Engineer: How does a nanobody grip a helical surface where acidic side chains surround a hydrophobic patch? The target is dynein light chain from Trichuris.

Target sequence: MCAARRFEVVCSPDMPEEMKLDALHSALEAIDSYTTAEDMTEHVKMFFDDVWTPSWCCIVGRRFHCSIPLDDYCFISVKLNDLTFLLFKSVR

Starting nanobody: DVQLQASGGGSVQAGGSLRLSCVASQNTAIIYIMGWYRQVPGSQRERVALIRIGSTELAGSVEGRFTISRDNAKNSIYLQMNNLKPEDSAVYYCRAYDGGSYWGQGTQVTVSS

Co-folded model of the target and the binder:
């Protein structure tokens, strides 16, 4: 029986729709394939470096807040139930 | 675990065509993104094409000459390579993202003048 999943995507301006969909799909695959945060973040980061040019950073956690300087970084935040993946990359 | 079987390489003269195939086994679910990469000796692998369920991308150097397509029923992707040039000579690898990053064993493409 498949469990329903809630998701939210928040990102910096001007992110392509395909990039947002890729973040969602990659995070879903990470949760389905791995059990440790280290493996989940590595999966998502390596996927984005390969598909969307390096160098991405990825943080995963359940309760964190961040403040990101949008002049210097772009980001995508994907929340799946109570787990949040934050992807970010320097734009300079 | 996904296993990828690439085929279709060979030798052709410049201006010729080849069609590469890559079949994903041990997985009946549709794989979200697959692709083709190539490598010449002494260089890193470079991306040639990606295909998602709803879109494709081609490297600028092959745009207009190569086409990537997929057959979701067979979990297969194809690279149609037209108007081949000597600089297209490389080992071509297919790649899949499905719970991890998976590579096929390469297939050699050799384009002679």
């Amino acid at each position: 029986m498949c469990a329903a999943r809630r998701f939210e995507v928040v990102c910096s301006p001007d992110m392509p729709e395909e990039m947002k969909l890729d973040a969602l799909h990659s995070a879903l695959e990470a949760i389905d394939s791995y059990t440790t945060a280290e493996d989940m973040t590595e999966h998502v980061k390596m996927f984005f470096d390969d598909v969307w040019t390096p160098s991405w950073c990825c943080i995963v956690g359940r309760r964190f807040h961040c403040s990101i300087p949008l002049d210097d970084y772009c980001f995508i935040s994907v929340k799946l139930n109570d787990l949040t993946f934050l992807l970010f990359k320097s734009v300079r | 675990d996904v296993q990828l079987q690439a085929s279709g390489g060979g030798s052709v003269q410049a201006g010729g065509s080849l069609r590469l195939s890559c079949v994903a086994s041990q997985n009946t679910a549709i794989i979200y993104i697959m692709g083709w990469y190539r490598q010449v000796p002494g260089s890193q692998r470079e991306r040639v094409a990606l295909i998602r369920i709803g879109s494709t991308e081609l490297a600028g150097s092959v745009e207009g000459r190569f086409t990537i397509s997929r057959d979701n029923a067979k979990n297969s992707i194809y690279l149609q390579m037209n108007n081949l040039k000597p600089e297209d000579s490389a080992v071509y690898y297919c790649r899949a993202y499905d719970g991890g990053s998976y590579w096929g064993q390469g297939t050699q493409v050799t384009v002679s003048s």

Analyst: It has to cover the patch and give nearby carboxylates polar partners. All structures and outcomes here are model predictions, untested by experiment. Numbering runs sequentially along each chain, not by an antibody scheme.

Engineer: What do the nanobody mutations Ser55→Gly and Arg95→Tyr do?

Analyst: Ser55, in CDR2, hydrogen-bonds to the target's Glu18, and Arg95, in CDR3, forms a salt bridge with its Asp50. The mutant scores below the parent, here the starting design, and has no reliable pose. Losing either polar link could be responsible.

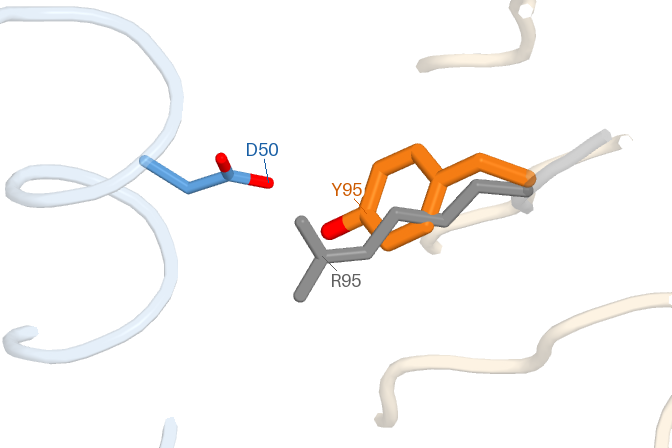
Arg95→Tyr on the parent's pose near target Asp50, with old side chains gray, new ones orange and target residues blue. The close-ups each come from a single predicted structure, whose polar contacts are dashed; a bond that most other predictions lack is treated as absent in the text.

Engineer: And Arg95→Ile with Tyr97→Leu?

Analyst: Both CDR3 residues contact target Asp50, and Tyr97 also rests against Phe47. This pair scores below the parent, with no dependable placement. Neither aliphatic replacement can hydrogen-bond to a carboxylate, which may be the cost.

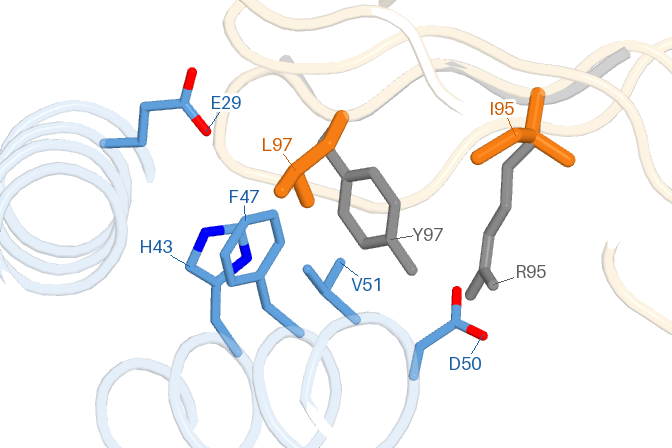
Arg95→Ile and Tyr97→Leu on the parent's pose, near target Phe47, Asp50 and Val51.

Engineer: What about Tyr97→Lys with Asp98→Tyr?

Analyst: Tyr97 hydrogen-bonds to target Asp50, while Asp98 sits near the like-charged Glu29. The result is level with the parent, which stays. Lys97 lies against Phe47 and salt-bridges Asp50, and Tyr98 finds no lasting contact. Lysine may cover both of tyrosine's jobs, though the mutations could offset each other.

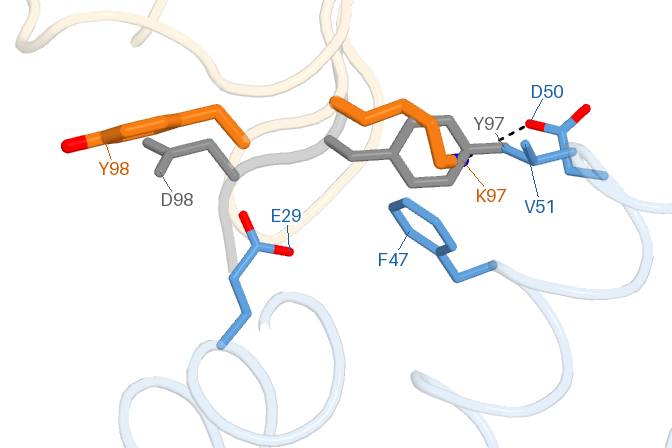
Tyr97→Lys and Asp98→Tyr with target Glu29, Phe47 and Asp50.

Engineer: Suppose Tyr97→Asp comes with Gly99→Leu?

Analyst: Tyr97 spans target Phe47 and Asp50, and the backbone of Gly99, also in CDR3, hydrogen-bonds to target Tyr34. The mutant scores below the parent, and its position is uncertain. An aspartate facing Asp50 plausibly repels it, but leucine's share is unknown.

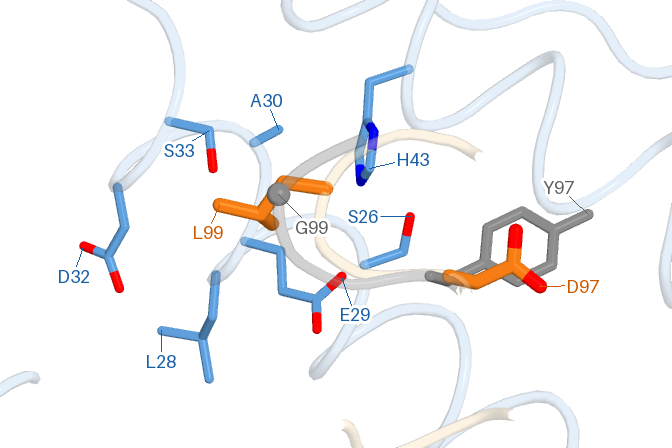
Tyr97→Asp and Gly99→Leu on the parent's pose, near target Glu29, Ser33 and His43.

Engineer: How does Gly54→Asp with Gly99→Tyr fare?

Analyst: Gly54, in CDR2, has no regular partner, and Gly99 has only that backbone bond. The mutant scores above the parent and replaces it. Tyr99 leans on target Glu29, bonds to it through the backbone and hydrogen-bonds to target Asp32. Asp54 makes no stable contact, so tyrosine seems the likelier contributor.

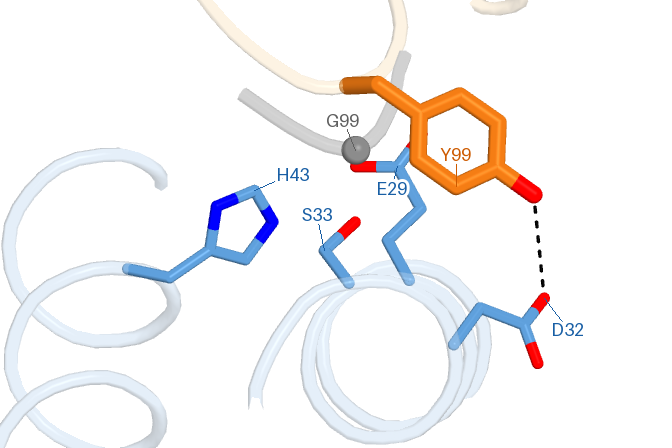
Gly99→Tyr with target Glu29, Asp32 and Ser33.

Engineer: What happens with Tyr97→Trp alone?

Analyst: In this parent, Tyr97 nestles against target Phe47, Asp50 and Val51. Tryptophan scores above it and is carried forward. Trp97 touches the same residues and adds a hydrogen bond to Asp50. The indole probably suits this spot by combining a broad hydrophobic face with an NH donor.

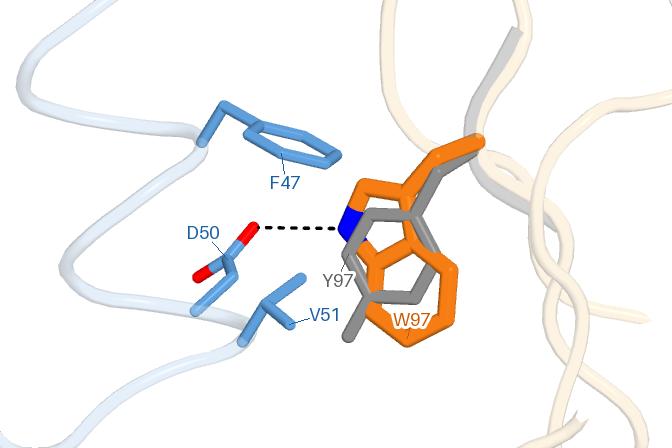
Tyr97→Trp with target Phe47, Asp50 and Val51.

Engineer: Then Trp97→Phe with Tyr99→Gly?

Analyst: Trp97 covers the patch and bonds to target Asp50, while Tyr99 engages Glu29 and Asp32. The mutant scores far below the parent and has no convincing pose. Removing a donor and a whole side chain likely loosens CDR3 at two points.

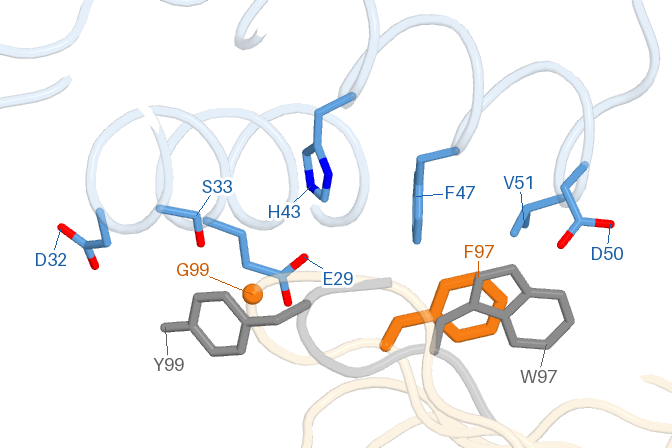
Trp97→Phe and Tyr99→Gly with target Glu29, Asp32, Phe47 and Asp50.

Engineer: And Trp97→Tyr with Tyr99→Gly?

Analyst: The same contacts are at stake. This also scores far below the parent, without reliable docking. It amounts to the starting design plus Asp54, which suggests that Asp54 alone does not explain the earlier gain.

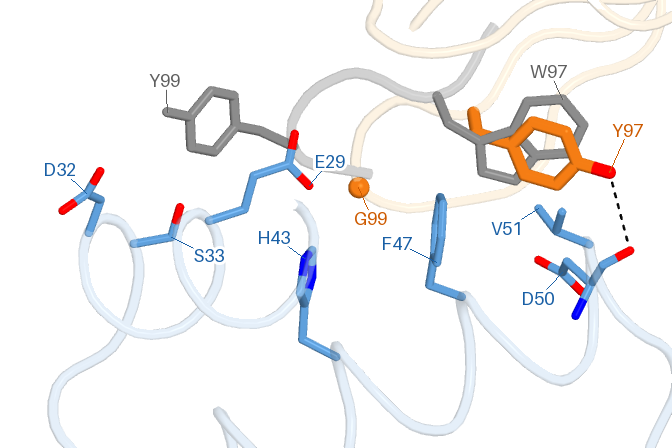
Trp97→Tyr and Tyr99→Gly with target Glu29, Asp32, Phe47 and Asp50.

Engineer: Where do Asp98→His and Tyr99→Lys lead?

Analyst: Asp98 still lies near target Glu29, and Tyr99 contacts Glu29 and Asp32. Scoring above the parent, this mutant takes its place. His98 only grazes Glu29. Lys99 keeps the packing and backbone bond to Glu29 but loses the bond to Asp32. A less negative loop probably suits this acidic stretch, though neither mutation can be credited separately.

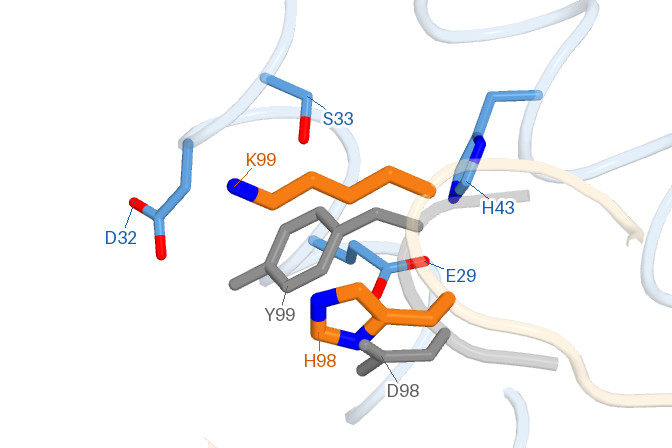
Asp98→His and Tyr99→Lys with target Glu29, Asp32 and Ser33.

Engineer: What of Trp97→Phe with His98→Tyr?

Analyst: Trp97 sits on target Phe47 and Val51 and bonds to Asp50, while His98 brushes Glu29. The pair scores far below the parent. Phe97 keeps the packing without the hydrogen bond, and Tyr98 remains marginal. The nanobody's Tyr32 gains contact with target Phe47, and its Lys99 with Ser33. The smaller ring and missing donor are the likelier causes.

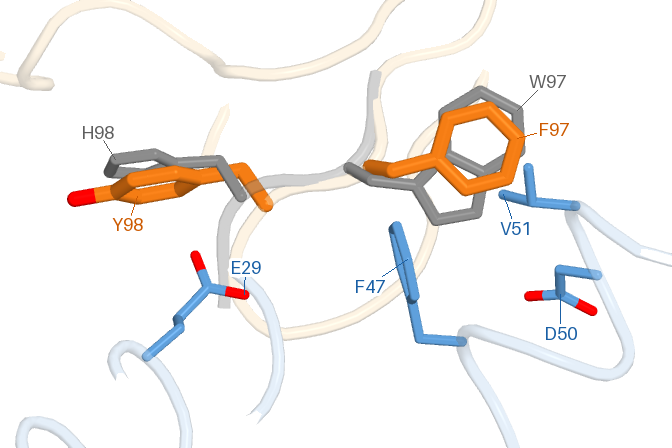
Trp97→Phe and His98→Tyr with target Glu29, Phe47, Asp50 and Val51.

Engineer: How about Tyr32→Ser with Ser55→Gly?

Analyst: Tyr32, in CDR1, lies against target Asp22 and His25 and hydrogen-bonds to Asp22's side chain and backbone. Ser55 now scarcely reaches Glu18. The mutant scores far below the parent, with no settled pose. Serine keeps a hydroxyl but probably lacks the reach and packing surface.

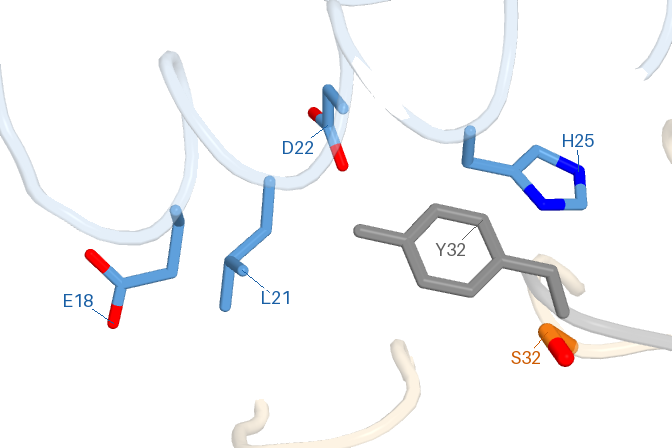
Tyr32→Ser on the parent's pose, near target Leu21, Asp22 and His25.

Engineer: And Arg52→His with Ser55→Gly?

Analyst: Arg52, in CDR2, salt-bridges target Asp22 and presses against Glu18, which Ser55 just skims. This scores far below the parent. The nanobody shifts, with His52 touching target Leu21 and hydrogen-bonding to Asp22 and His25, and Gly55 grazing Leu21. Its Tyr32 leaves Asp22 for Leu28 and Glu29, and its Ile33 loses Val51. The new contacts apparently cannot replace the salt bridge and the original fit.

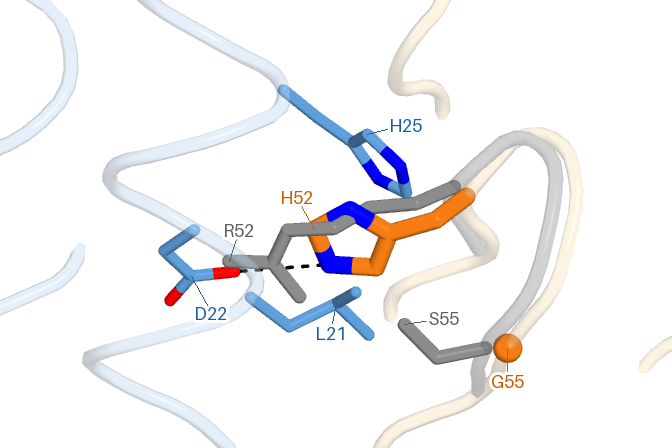
Arg52→His and Ser55→Gly, with the parent laid onto the new pose, near target Leu21, Asp22 and His25.

Engineer: What follows from Ile33→Val with Arg52→Ser?

Analyst: Ile33, in CDR1, rests on target Phe47 and Val51, and Arg52 pairs with Asp22. The mutant scores far below the parent and cannot be placed with confidence. Shortening both side chains likely sacrifices hydrophobic contact and charge pairing together.

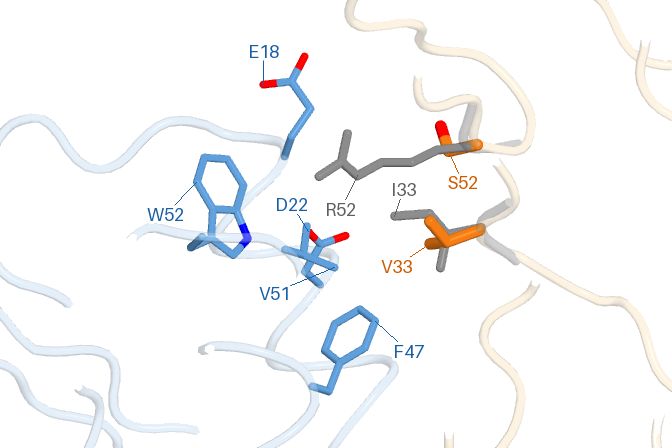
Ile33→Val and Arg52→Ser on the parent's pose, near target Asp22, Phe47 and Val51.

Engineer: What does Lys99→Gly do by itself?

Analyst: Lys99 lies along target Glu29 and bonds to it through the backbone. Glycine scores below the parent. Its backbone bonds to target Glu29 and Tyr34, but the packing disappears. That suggests a side chain here adds something beyond the backbone bond, perhaps surface contact or a steadier loop.

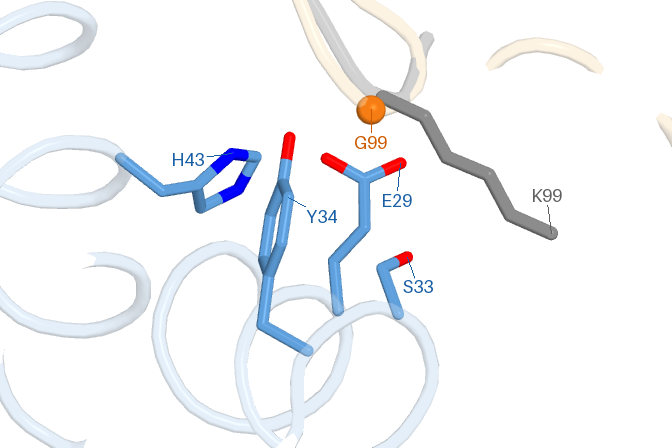
Lys99→Gly with target Glu29, Ser33 and Tyr34.

Engineer: And Ile33→Tyr with His98→Met?

Analyst: Ile33 contacts target Phe47 and Val51, while His98 hardly meets Glu29. Together the mutations score far below the parent. The pose moves, with Tyr33 bonding to target Asp22 and touching His25 and Phe47, while Met98 stays peripheral. The nanobody's Tyr32 loses Asp22, although its Tyr37 and Arg47 gain polar links to target Asp50. The larger ring may displace its neighbour from Asp22.

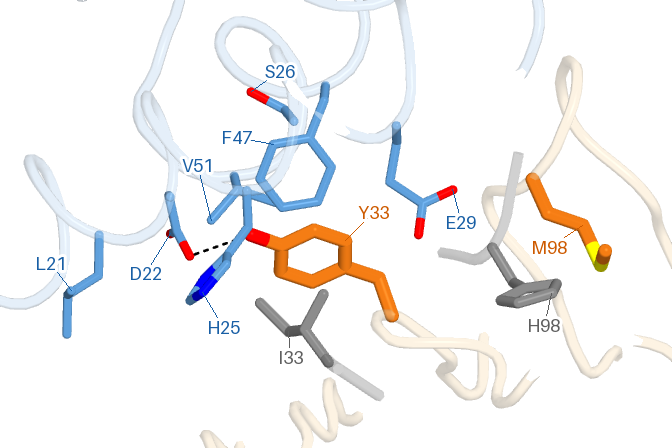
Ile33→Tyr and His98→Met with target Asp22, His25, Glu29 and Phe47.

Engineer: What about Leu50→Pro with Arg52→Asn?

Analyst: Leu50, in CDR2, lightly touches target Val51, and Arg52 bridges to Asp22. The outcome is far below the parent, with no trustworthy pose. Asparagine lacks arginine's charge and reach, and proline may also distort the strand.

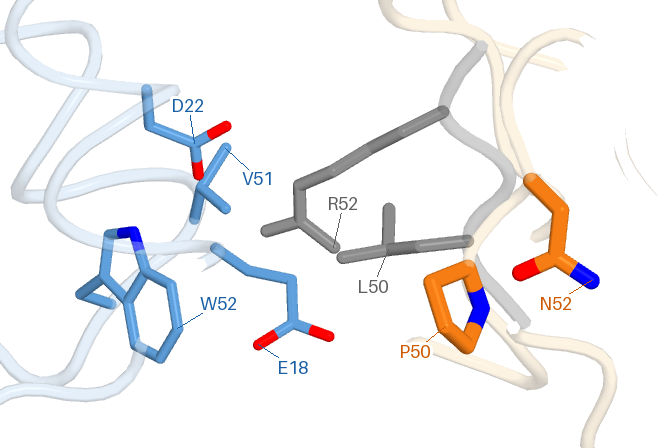
Leu50→Pro and Arg52→Asn on the parent's pose, near target Glu18, Asp22 and Val51.

Engineer: And Lys99→His?

Analyst: Lys99 contributes packing and a backbone bond at target Glu29. Histidine scores about even with the parent, so lysine stays. His99 preserves both contacts and adds a hydrogen bond to target Ser33. Contact with Glu29 may matter more here than a full positive charge.

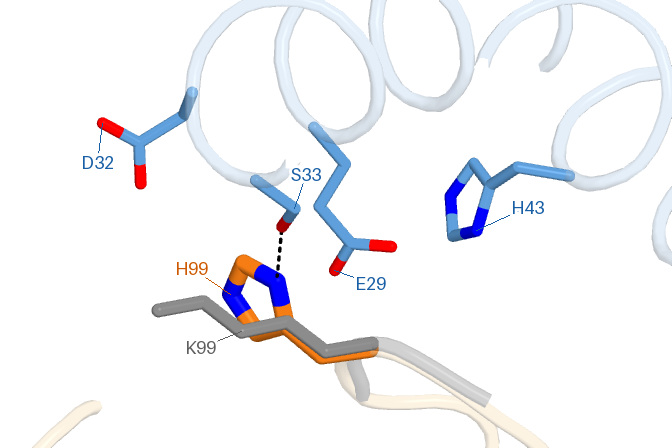
Lys99→His with target Glu29, Asp32 and Ser33.

Engineer: Which design comes out best overall?

Analyst: The one carrying Gly54→Asp, Tyr97→Trp, Asp98→His and Gly99→Lys. It scores far above the starting nanobody, and its interface is predicted with confidence.

Final nanobody: DVQLQASGGGSVQAGGSLRLSCVASQNTAIIYIMGWYRQVPGSQRERVALIRIDSTELAGSVEGRFTISRDNAKNSIYLQMNNLKPEDSAVYYCRAWHKGSYWGQGTQVTVSS

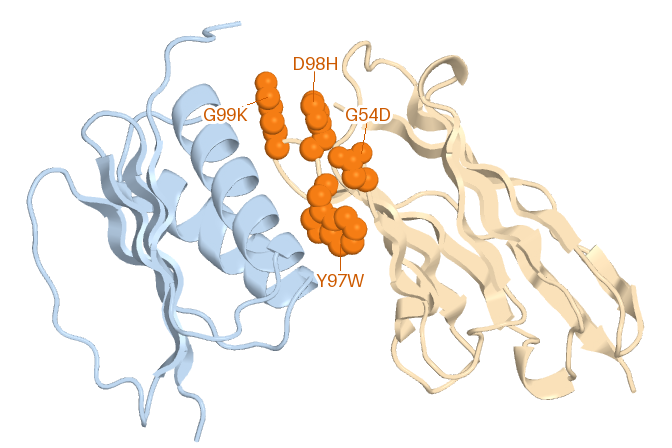
The final complex, with the target pale blue, the nanobody pale orange and side chains that differ from the start as orange spheres.

Engineer: So what does this target want from a binder?

Analyst: The predictions favor a hydrophobic core edged with partners for its acids. On the nanobody, Ile33 and Trp97 cover the target's Phe47 and Val51, with tryptophan also donating a hydrogen bond to Asp50. Arg95 salt-bridges that aspartate, and framework Arg47 bonds to the backbone of Asp50 and Val51. Target Asp22 is served by the long, positive Arg52 and the hydroxyl-bearing ring of Tyr32. Position 99 favors a side chain that lies against target Glu29, such as lysine or histidine.

The predictions argue against glycine at 99, an acid or a side chain without a donor at 97, replacing Arg52 or Arg95, shrinking Tyr32 and enlarging Ile33. They may also disfavor an acid at 98. Most of those warnings come from paired mutations, so the evidence for single positions is firmest for tryptophan over tyrosine at 97 and lysine over glycine at 99.